The site on this Bacteroidota adenylosuccinate synthetase posed a problem of mixed chemistry. Leucines, isoleucines and valines from helices, strands and loops lay among charged side chains, so a binder had to cover a nonpolar surface while accommodating the acids and bases around it. The starting point was a 68-residue minibinder. All structures and binding effects described here were predicted by computation, and none was measured in an experiment.

Target sequence: MHRYGIAPNKLERIIGIFKAYCTRVGSGPFPTELSDDVGTKMRDIGHEYGATTGRERRCGWLDLPALKYSIMINGVTELCMMKADVLDSFDEIQVCTHYQIGEEKFNYFPFEISEKLNLYIEIFKVGIQILPNLRTKTIFH

Starting binder sequence: MEMERITVEIDGEEVEVLAPPFTGKSPNMRKFFHFDPRTNRLYLIIRRRDPKTGEVTAIVIDIEAYLQ

The two are predicted to dock like this:
């Protein structure tokens, strides 16, 4: 990008719309995907079913590396969070902050996963005491 | 979709963020994320309304403050 040309997003507000949690319609890697009753609750409260087909959408906690990537490529300057009411139904909120392969820890989304991928997940229990916890999830190919 | 602009303090600076309004189902507490592109960090913001006085407060939690 040319620094001193007029960049379209330097003087403008670009509002990005995203949900308080992650969803995916198709196949493919979804590191924070929930396949348990928490995921089912998230899907039901958030009405994450295809409007025409009724098919379940894959649901999971917020994936911060993926979010940062989307913000970067779209030039987003301000976020408008949708479906925050879904978070209201959970005492515990999780966020994936980093990934790990071997000993390397990184905060960007890997577009090609050829090895085990571990997740660093911060867990926030709202309303009583906020305690961060590290949680590792191994993703196989 | 109806959002409310509120002011919170991030890193000693007042920052305007878009917050979901209180609702009938959640009249006294709302939880939402805010991403600040200046800091490249995600915050969990918890708004509370005192049901007796109507006073609104906000707690701003830096999600990445607990990273090693």
């Amino acid at each position: 990008m040319h620094r001193y040309g007029i960049a379209p997003n330097k003087l403008e507000r670009i509002i990005g719309i995203f949900k308080a949690y992650c969803t995916r319609v198709g196949s493919g890697p979804f590191p924070t995907e929930l396949s348990d009753d928490v995921g089912t609750k998230m899907r039901d409260i958030g009405h994450e079913y295809g409007a025409t087909t009724g098919r379940e959408r894959r649901c999971g906690w917020l994936d911060l590396p993926a979010l940062k990537y989307s913000i970067m490529i779209n030039g987003v300057t301000e976020l408008c969070m949708m479906k925050a009411d879904v978070l209201d139904s959970f005492d515990e909120i999780q966020v994936c902050t980093h990934y790990q392969i071997g000993e390397e820890k990184f905060n960007y989304f890997p577009f090609e996963i050829s090895e085990k991928l571990n997740l660093y997940i911060e867990i926030f229990k709202v309303g009583i005491q906020i305690l961060p916890n590290l949680r590792t999830k191994t993703i196989f190919h | 979709m109806e959002m409310e602009r509120i002011t919170v303090e991030i890193d000693g600076e007042e920052v305007e963020v878009l917050a979901p309004p209180f609702t009938g189902k959640s009249p006294n507490m709302r939880k939402f994320f805010h991403f600040d592109p200046r800091t490249n960090r995600l915050y969990l913001i918890i708004r509370r309304r005192d049901p007796k006085t109507g006073e609104v407060t906000a707690i701003v939690i830096d999600i990445e403050a607990y990273l090693q």

Each variant was compared with the baseline, the best design up to that point. All mutations were in the binder.

E64Q left predicted binding essentially unchanged, and the starting design remained the baseline. In the binder's helix, E64 had rested against target L64 and formed a salt bridge with target K68. Glutamine, similar in shape but neutral, kept the leucine contact and lost the bridge, which suggested that the charge pair contributed little.

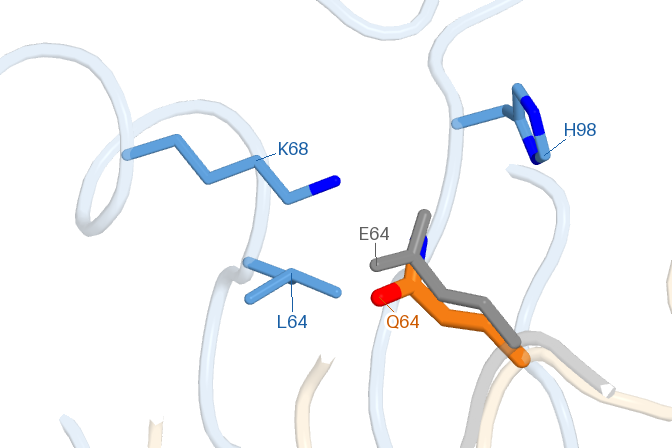
E64Q near target L64, K68 and H98, with the old side chain in gray, the new one in orange and target residues in blue. Throughout, dashed lines are the polar contacts of just the one model drawn; the discussion ignores those that don't recur across predictions.

P37F was predicted to improve binding and became the baseline. The loop proline had touched only target T77, whereas phenylalanine reached I71, V76, T77, E78 and L79, a largely nonpolar patch suited to an aromatic ring. Elsewhere, binder M3 left target C80, and binder R5 lost both its salt bridge with E78 and its unfavorable proximity to R13. Added burial was a plausible cause, though removing proline's backbone constraint may also have mattered.

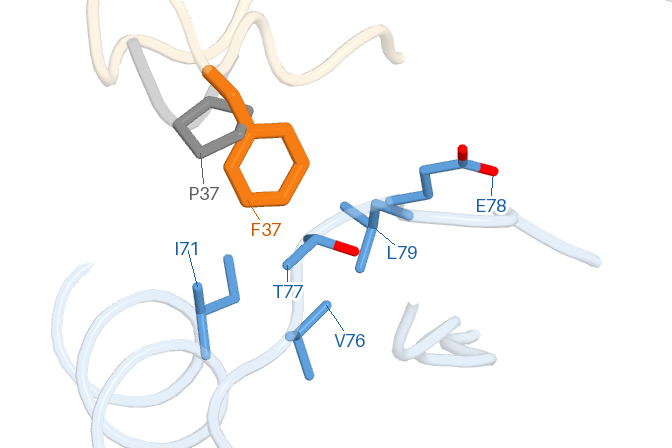
P37F with target I71, V76, T77, E78 and L79.

E64R ranked worse and was dropped. Arginine held no stable contact with the target, giving up both L64 and K68, and binder L44 and I46 lost their contacts with target F124 and I130. Since neutral glutamine had been tolerated, the likely problem was a positive charge placed near K68.

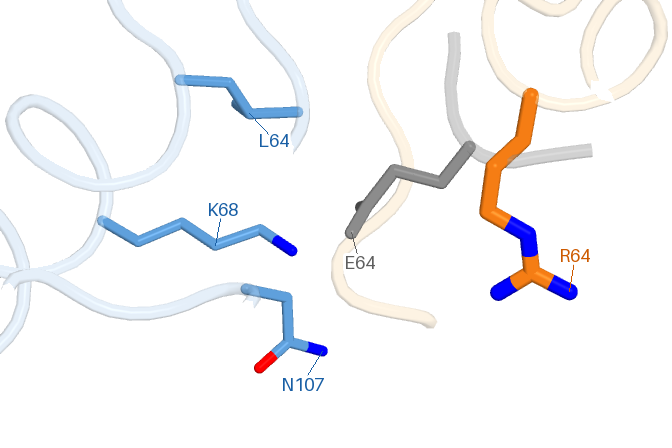
E64R with target L64, K68 and N107.

L44Y was predicted to weaken binding and was not kept. This strand leucine had lain against target F124. Tyrosine met I93 and V126 instead, the binder shifted on the target, and binder K31 and I46 lost nonpolar contacts. The larger, hydroxyl-bearing ring apparently could not be accommodated in the existing arrangement.

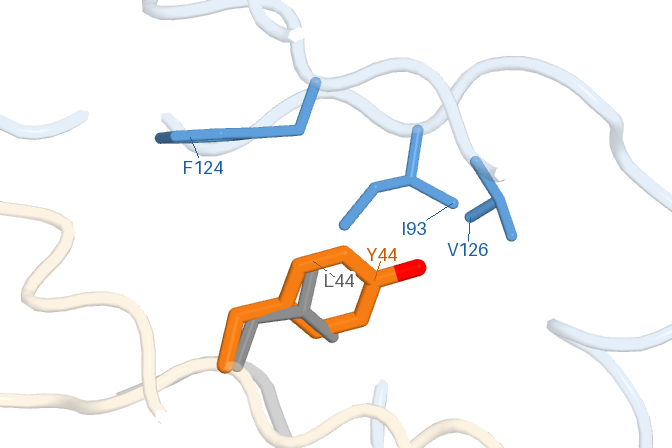
L44Y with target I93, F124 and V126.

F37M had no clear predicted effect, so phenylalanine stayed. Methionine retained only the contact with target T77, while binder F35 and L42 picked up target L64 and L62. The ring's broad footprint was therefore not essential. The neighboring gains may have compensated, or the benefit of P37F may have come partly from replacing proline.

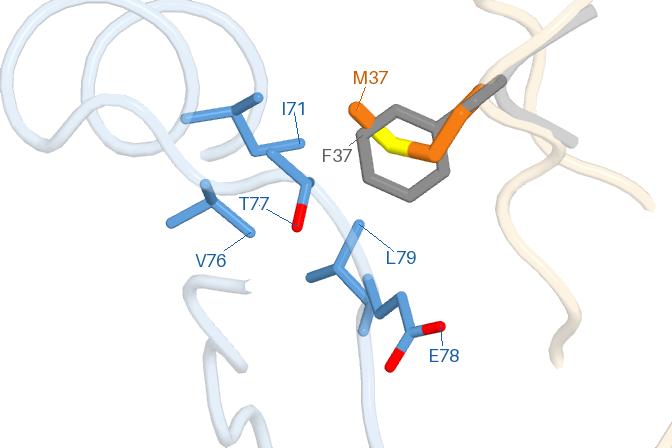
F37M with target I71, V76, T77, E78 and L79.

R30S ranked level with the baseline and was not adopted. The strand arginine had lain along target D88 and formed a salt bridge with it, while serine only grazed that residue. The hydrogen bond from binder S26 to D88 also gave way to a simple contact. This charge pair, too, seemed dispensable, perhaps because water competed well for its partners.

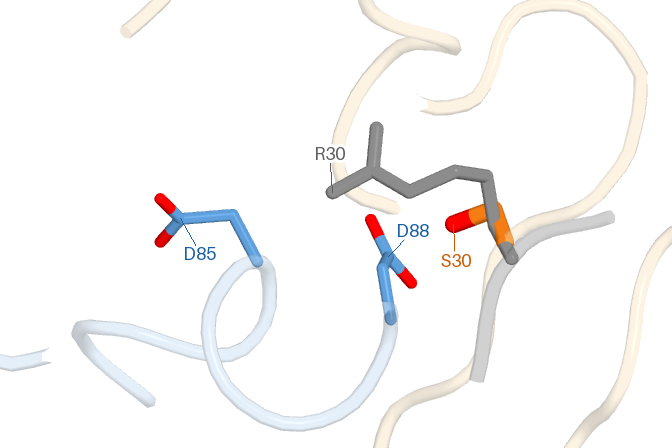
R30S with target D85 and D88.

For R30Y the predicted effect was negative, and arginine stayed. Tyrosine also made little contact with target D88, although binder K31 gained a salt bridge and a backbone hydrogen bond there. Serine had lost the same arginine interactions without penalty, so the contacts did not explain the result. A bulky ring may have suited this acidic edge poorly.

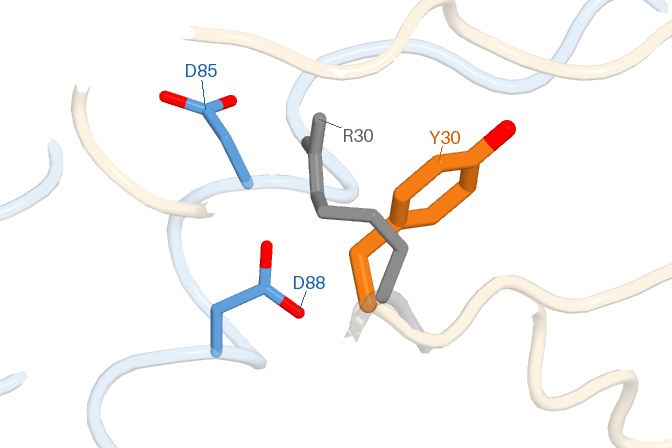
R30Y with target D85 and D88.

L42S was expected to hurt binding and was discarded. Serine still touched target L64 from its strand, as leucine had, and binder I63 joined it, but binder E64 lost that contact and I61 lost target I130. A small polar side chain probably covered the target leucine less well and gave less support to its neighbors.

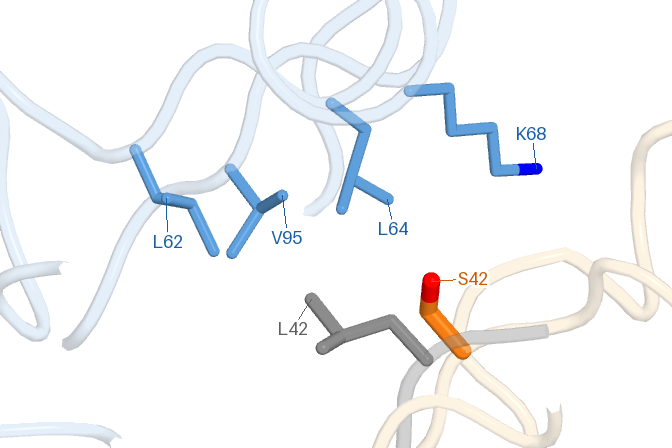
L42S with target L62, L64, K68 and V95.

The combination L42E/I59N/E64P ranked worse, leaving the baseline as it was. E42 kept target L64 and formed a salt bridge with K68, while P64 lost both of those partners and only brushed T97 and E122. N59 gave up a marginal contact with I130, and binder F33 lost target A20 and L87. A carboxylate beside a nonpolar patch and a proline in a helix were both plausible liabilities, but their effects could not be separated.

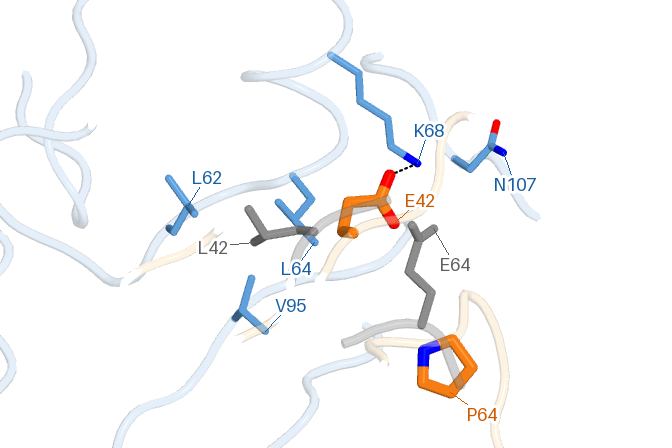
L42E and E64P with target L62, L64, K68, V95 and N107.

L44Q was predicted to impair binding severely and was rejected. Glutamine lost target F124 and scarcely reached I93 and Q129. The binder moved, and its K31 lost hydrogen bonds to the target backbone at L87 and F90. Together with L44Y, this suggested that position 44 needed a nonpolar side chain of moderate size, with an amide especially ill suited.

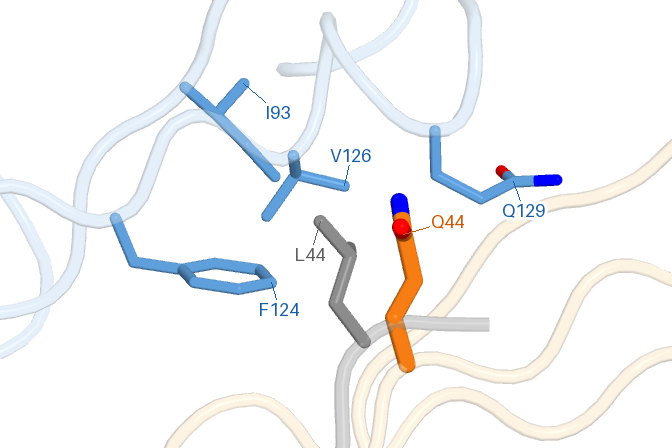
L44Q with target I93, F124, V126 and Q129.

P21A/I59E/Y66E was predicted to strengthen binding, and all three mutations entered the baseline. Neither residue at loop position 21 had a lasting target contact. In place of isoleucine's faint contact with I130, E59 lay against target T136 and hydrogen-bonded to it, including to its backbone. In the helix, position 66 exchanged target P132 for F140. The new hydrogen bonds to the target's C-terminal stretch offered one explanation, but no mutation could be credited individually.

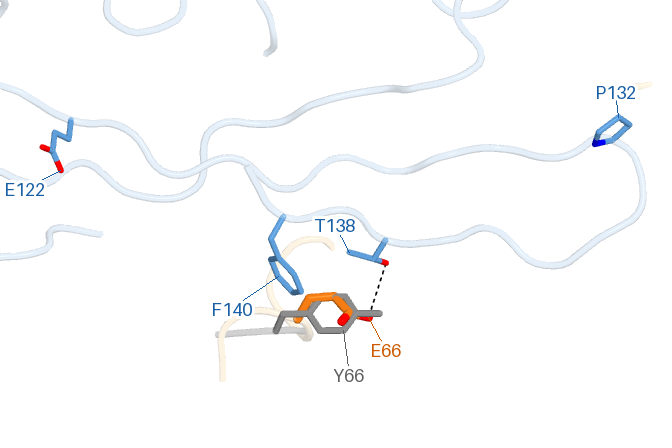
Y66E with target E122, P132, T138 and F140.

L67A ranked better and was carried forward. Alanine kept the contact that leucine had made with target T97, and neighboring binder E66 gained V126 and I128. The smaller side chain, which also favors helices, may have let the helix and target settle closer together. In this new baseline, E66 also paired with target K137, and E59 lay against R135.

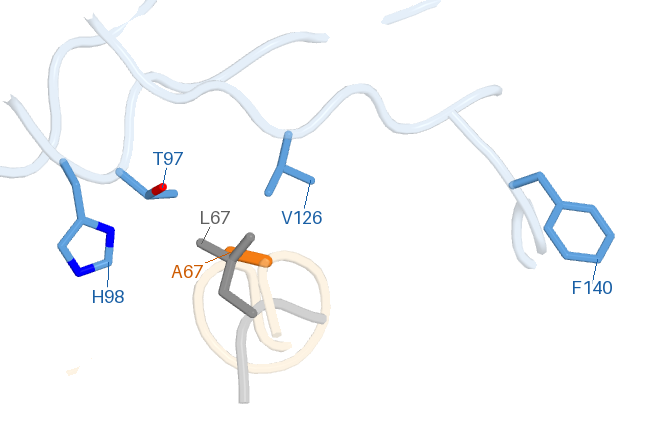
L67A with target T97, H98, V126 and F140.

E59Y/I61Y/A67Y was predicted to impair binding and was set aside. Y59 lost target R135 and Y67 lost T97, neither finding a stable replacement, while Y61 traded I128 for F124 and L134. The binding geometry changed, separating binder M29 from target I130 and P132, and K31 from I130. Added bulk or the lost charge could have been responsible, but no single tyrosine could be blamed.

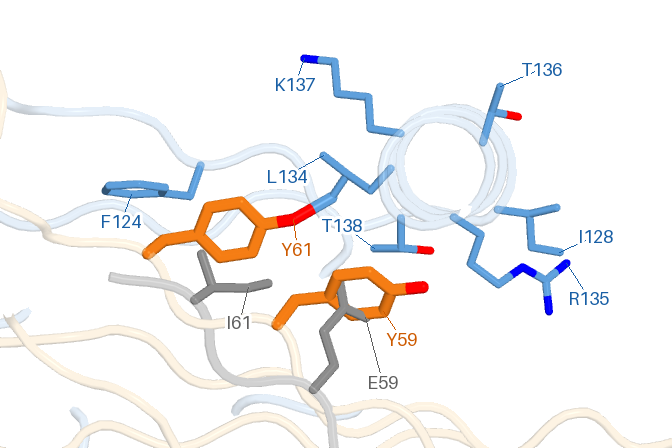
I61Y and E59Y with target F124, I128, L134, R135, T136, K137 and T138.

The reversion F37P had a large negative predicted effect, and phenylalanine was retained. Proline gave up the patch spanning target I71, V76, E78 and L79 and only skimmed T77. The binder shifted, its R5 returned to the vicinity of target R13 and E78, and its M29 lost I130 and P132. Because methionine had been tolerated earlier with few contacts, proline's rigidity may have mattered as much as the lost coverage.

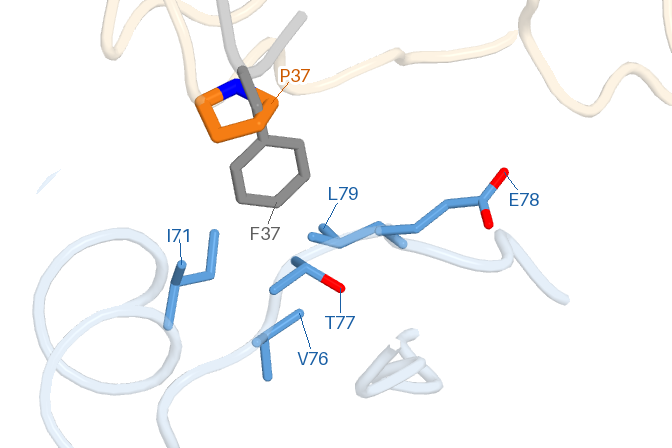
F37P with target I71, V76, T77, E78 and L79.

F32L was expected to hurt binding and was not retained. The strand phenylalanine had rested on target M81, whereas leucine found no consistent partner. The binder again moved, with M29 and K31 leaving target I130. Aromatic rings pair well with methionine, and the shorter leucine probably could not preserve that contact.

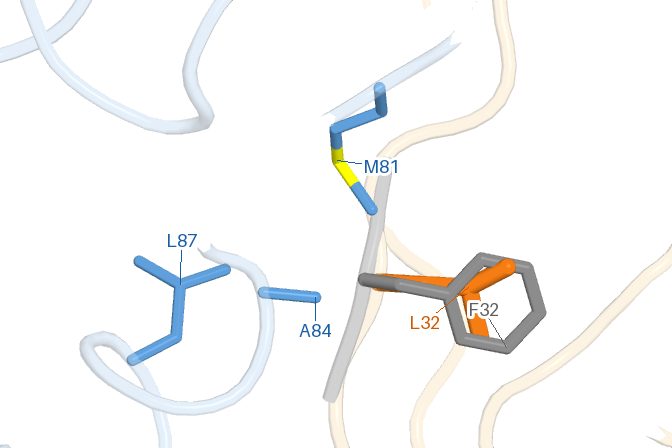
F32L with target M81, A84 and L87.

H34Y/F37P/E66D ranked far worse, so the baseline held. Position 34 made no stable target contact with either side chain, and P37 kept only T77. The shorter D66 lost target V126, I128 and the K137 salt bridge, coming only marginally near E122, and the binder was repositioned. F37P alone had already produced a large predicted loss, so the roles of the other two mutations remained uncertain.

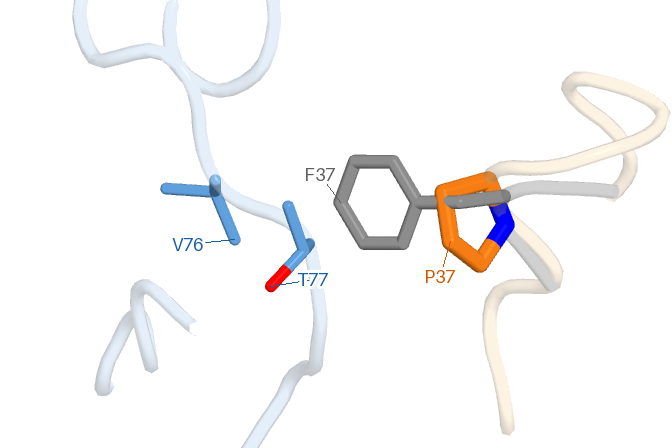
F37P with target V76 and T77, showing the old binder superimposed on the new pose.

The best design overall carried P21A/P37F/I59E/Y66E/L67A. It ranked far better than the start, and its interface was predicted with confidence.

Final binder sequence: MEMERITVEIDGEEVEVLAPAFTGKSPNMRKFFHFDFRTNRLYLIIRRRDPKTGEVTAEVIDIEAEAQ

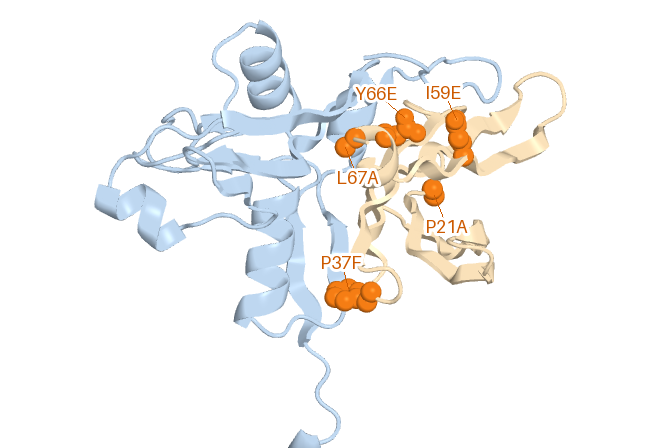
The final complex, with the target in pale blue, the binder in pale orange and side chains that differ from the start as orange spheres.

For this target, the predictions favored a nonpolar binder face: phenylalanine at 32 against target M81, leucine at 42 against L62 and L64, and leucine at 44 against I93 and I128. Position 37, by target T77, did best with phenylalanine or methionine. Binder F33 and F35 covered more of the nonpolar surface, and K31 hydrogen-bonded to the target backbone at L87 and F90, although none of these was mutated. Around this core, the predictions favored a small residue at 67 by target T97 and, as part of a combined change, glutamates at 59 and 66 near R135 and K137. The salt bridges from binder positions 30 and 64 appeared optional. They disfavored proline at 37, polar residues at 42 and 44, tyrosine at 30 or 44, leucine at 32, and arginine at 64 beside the target's K68.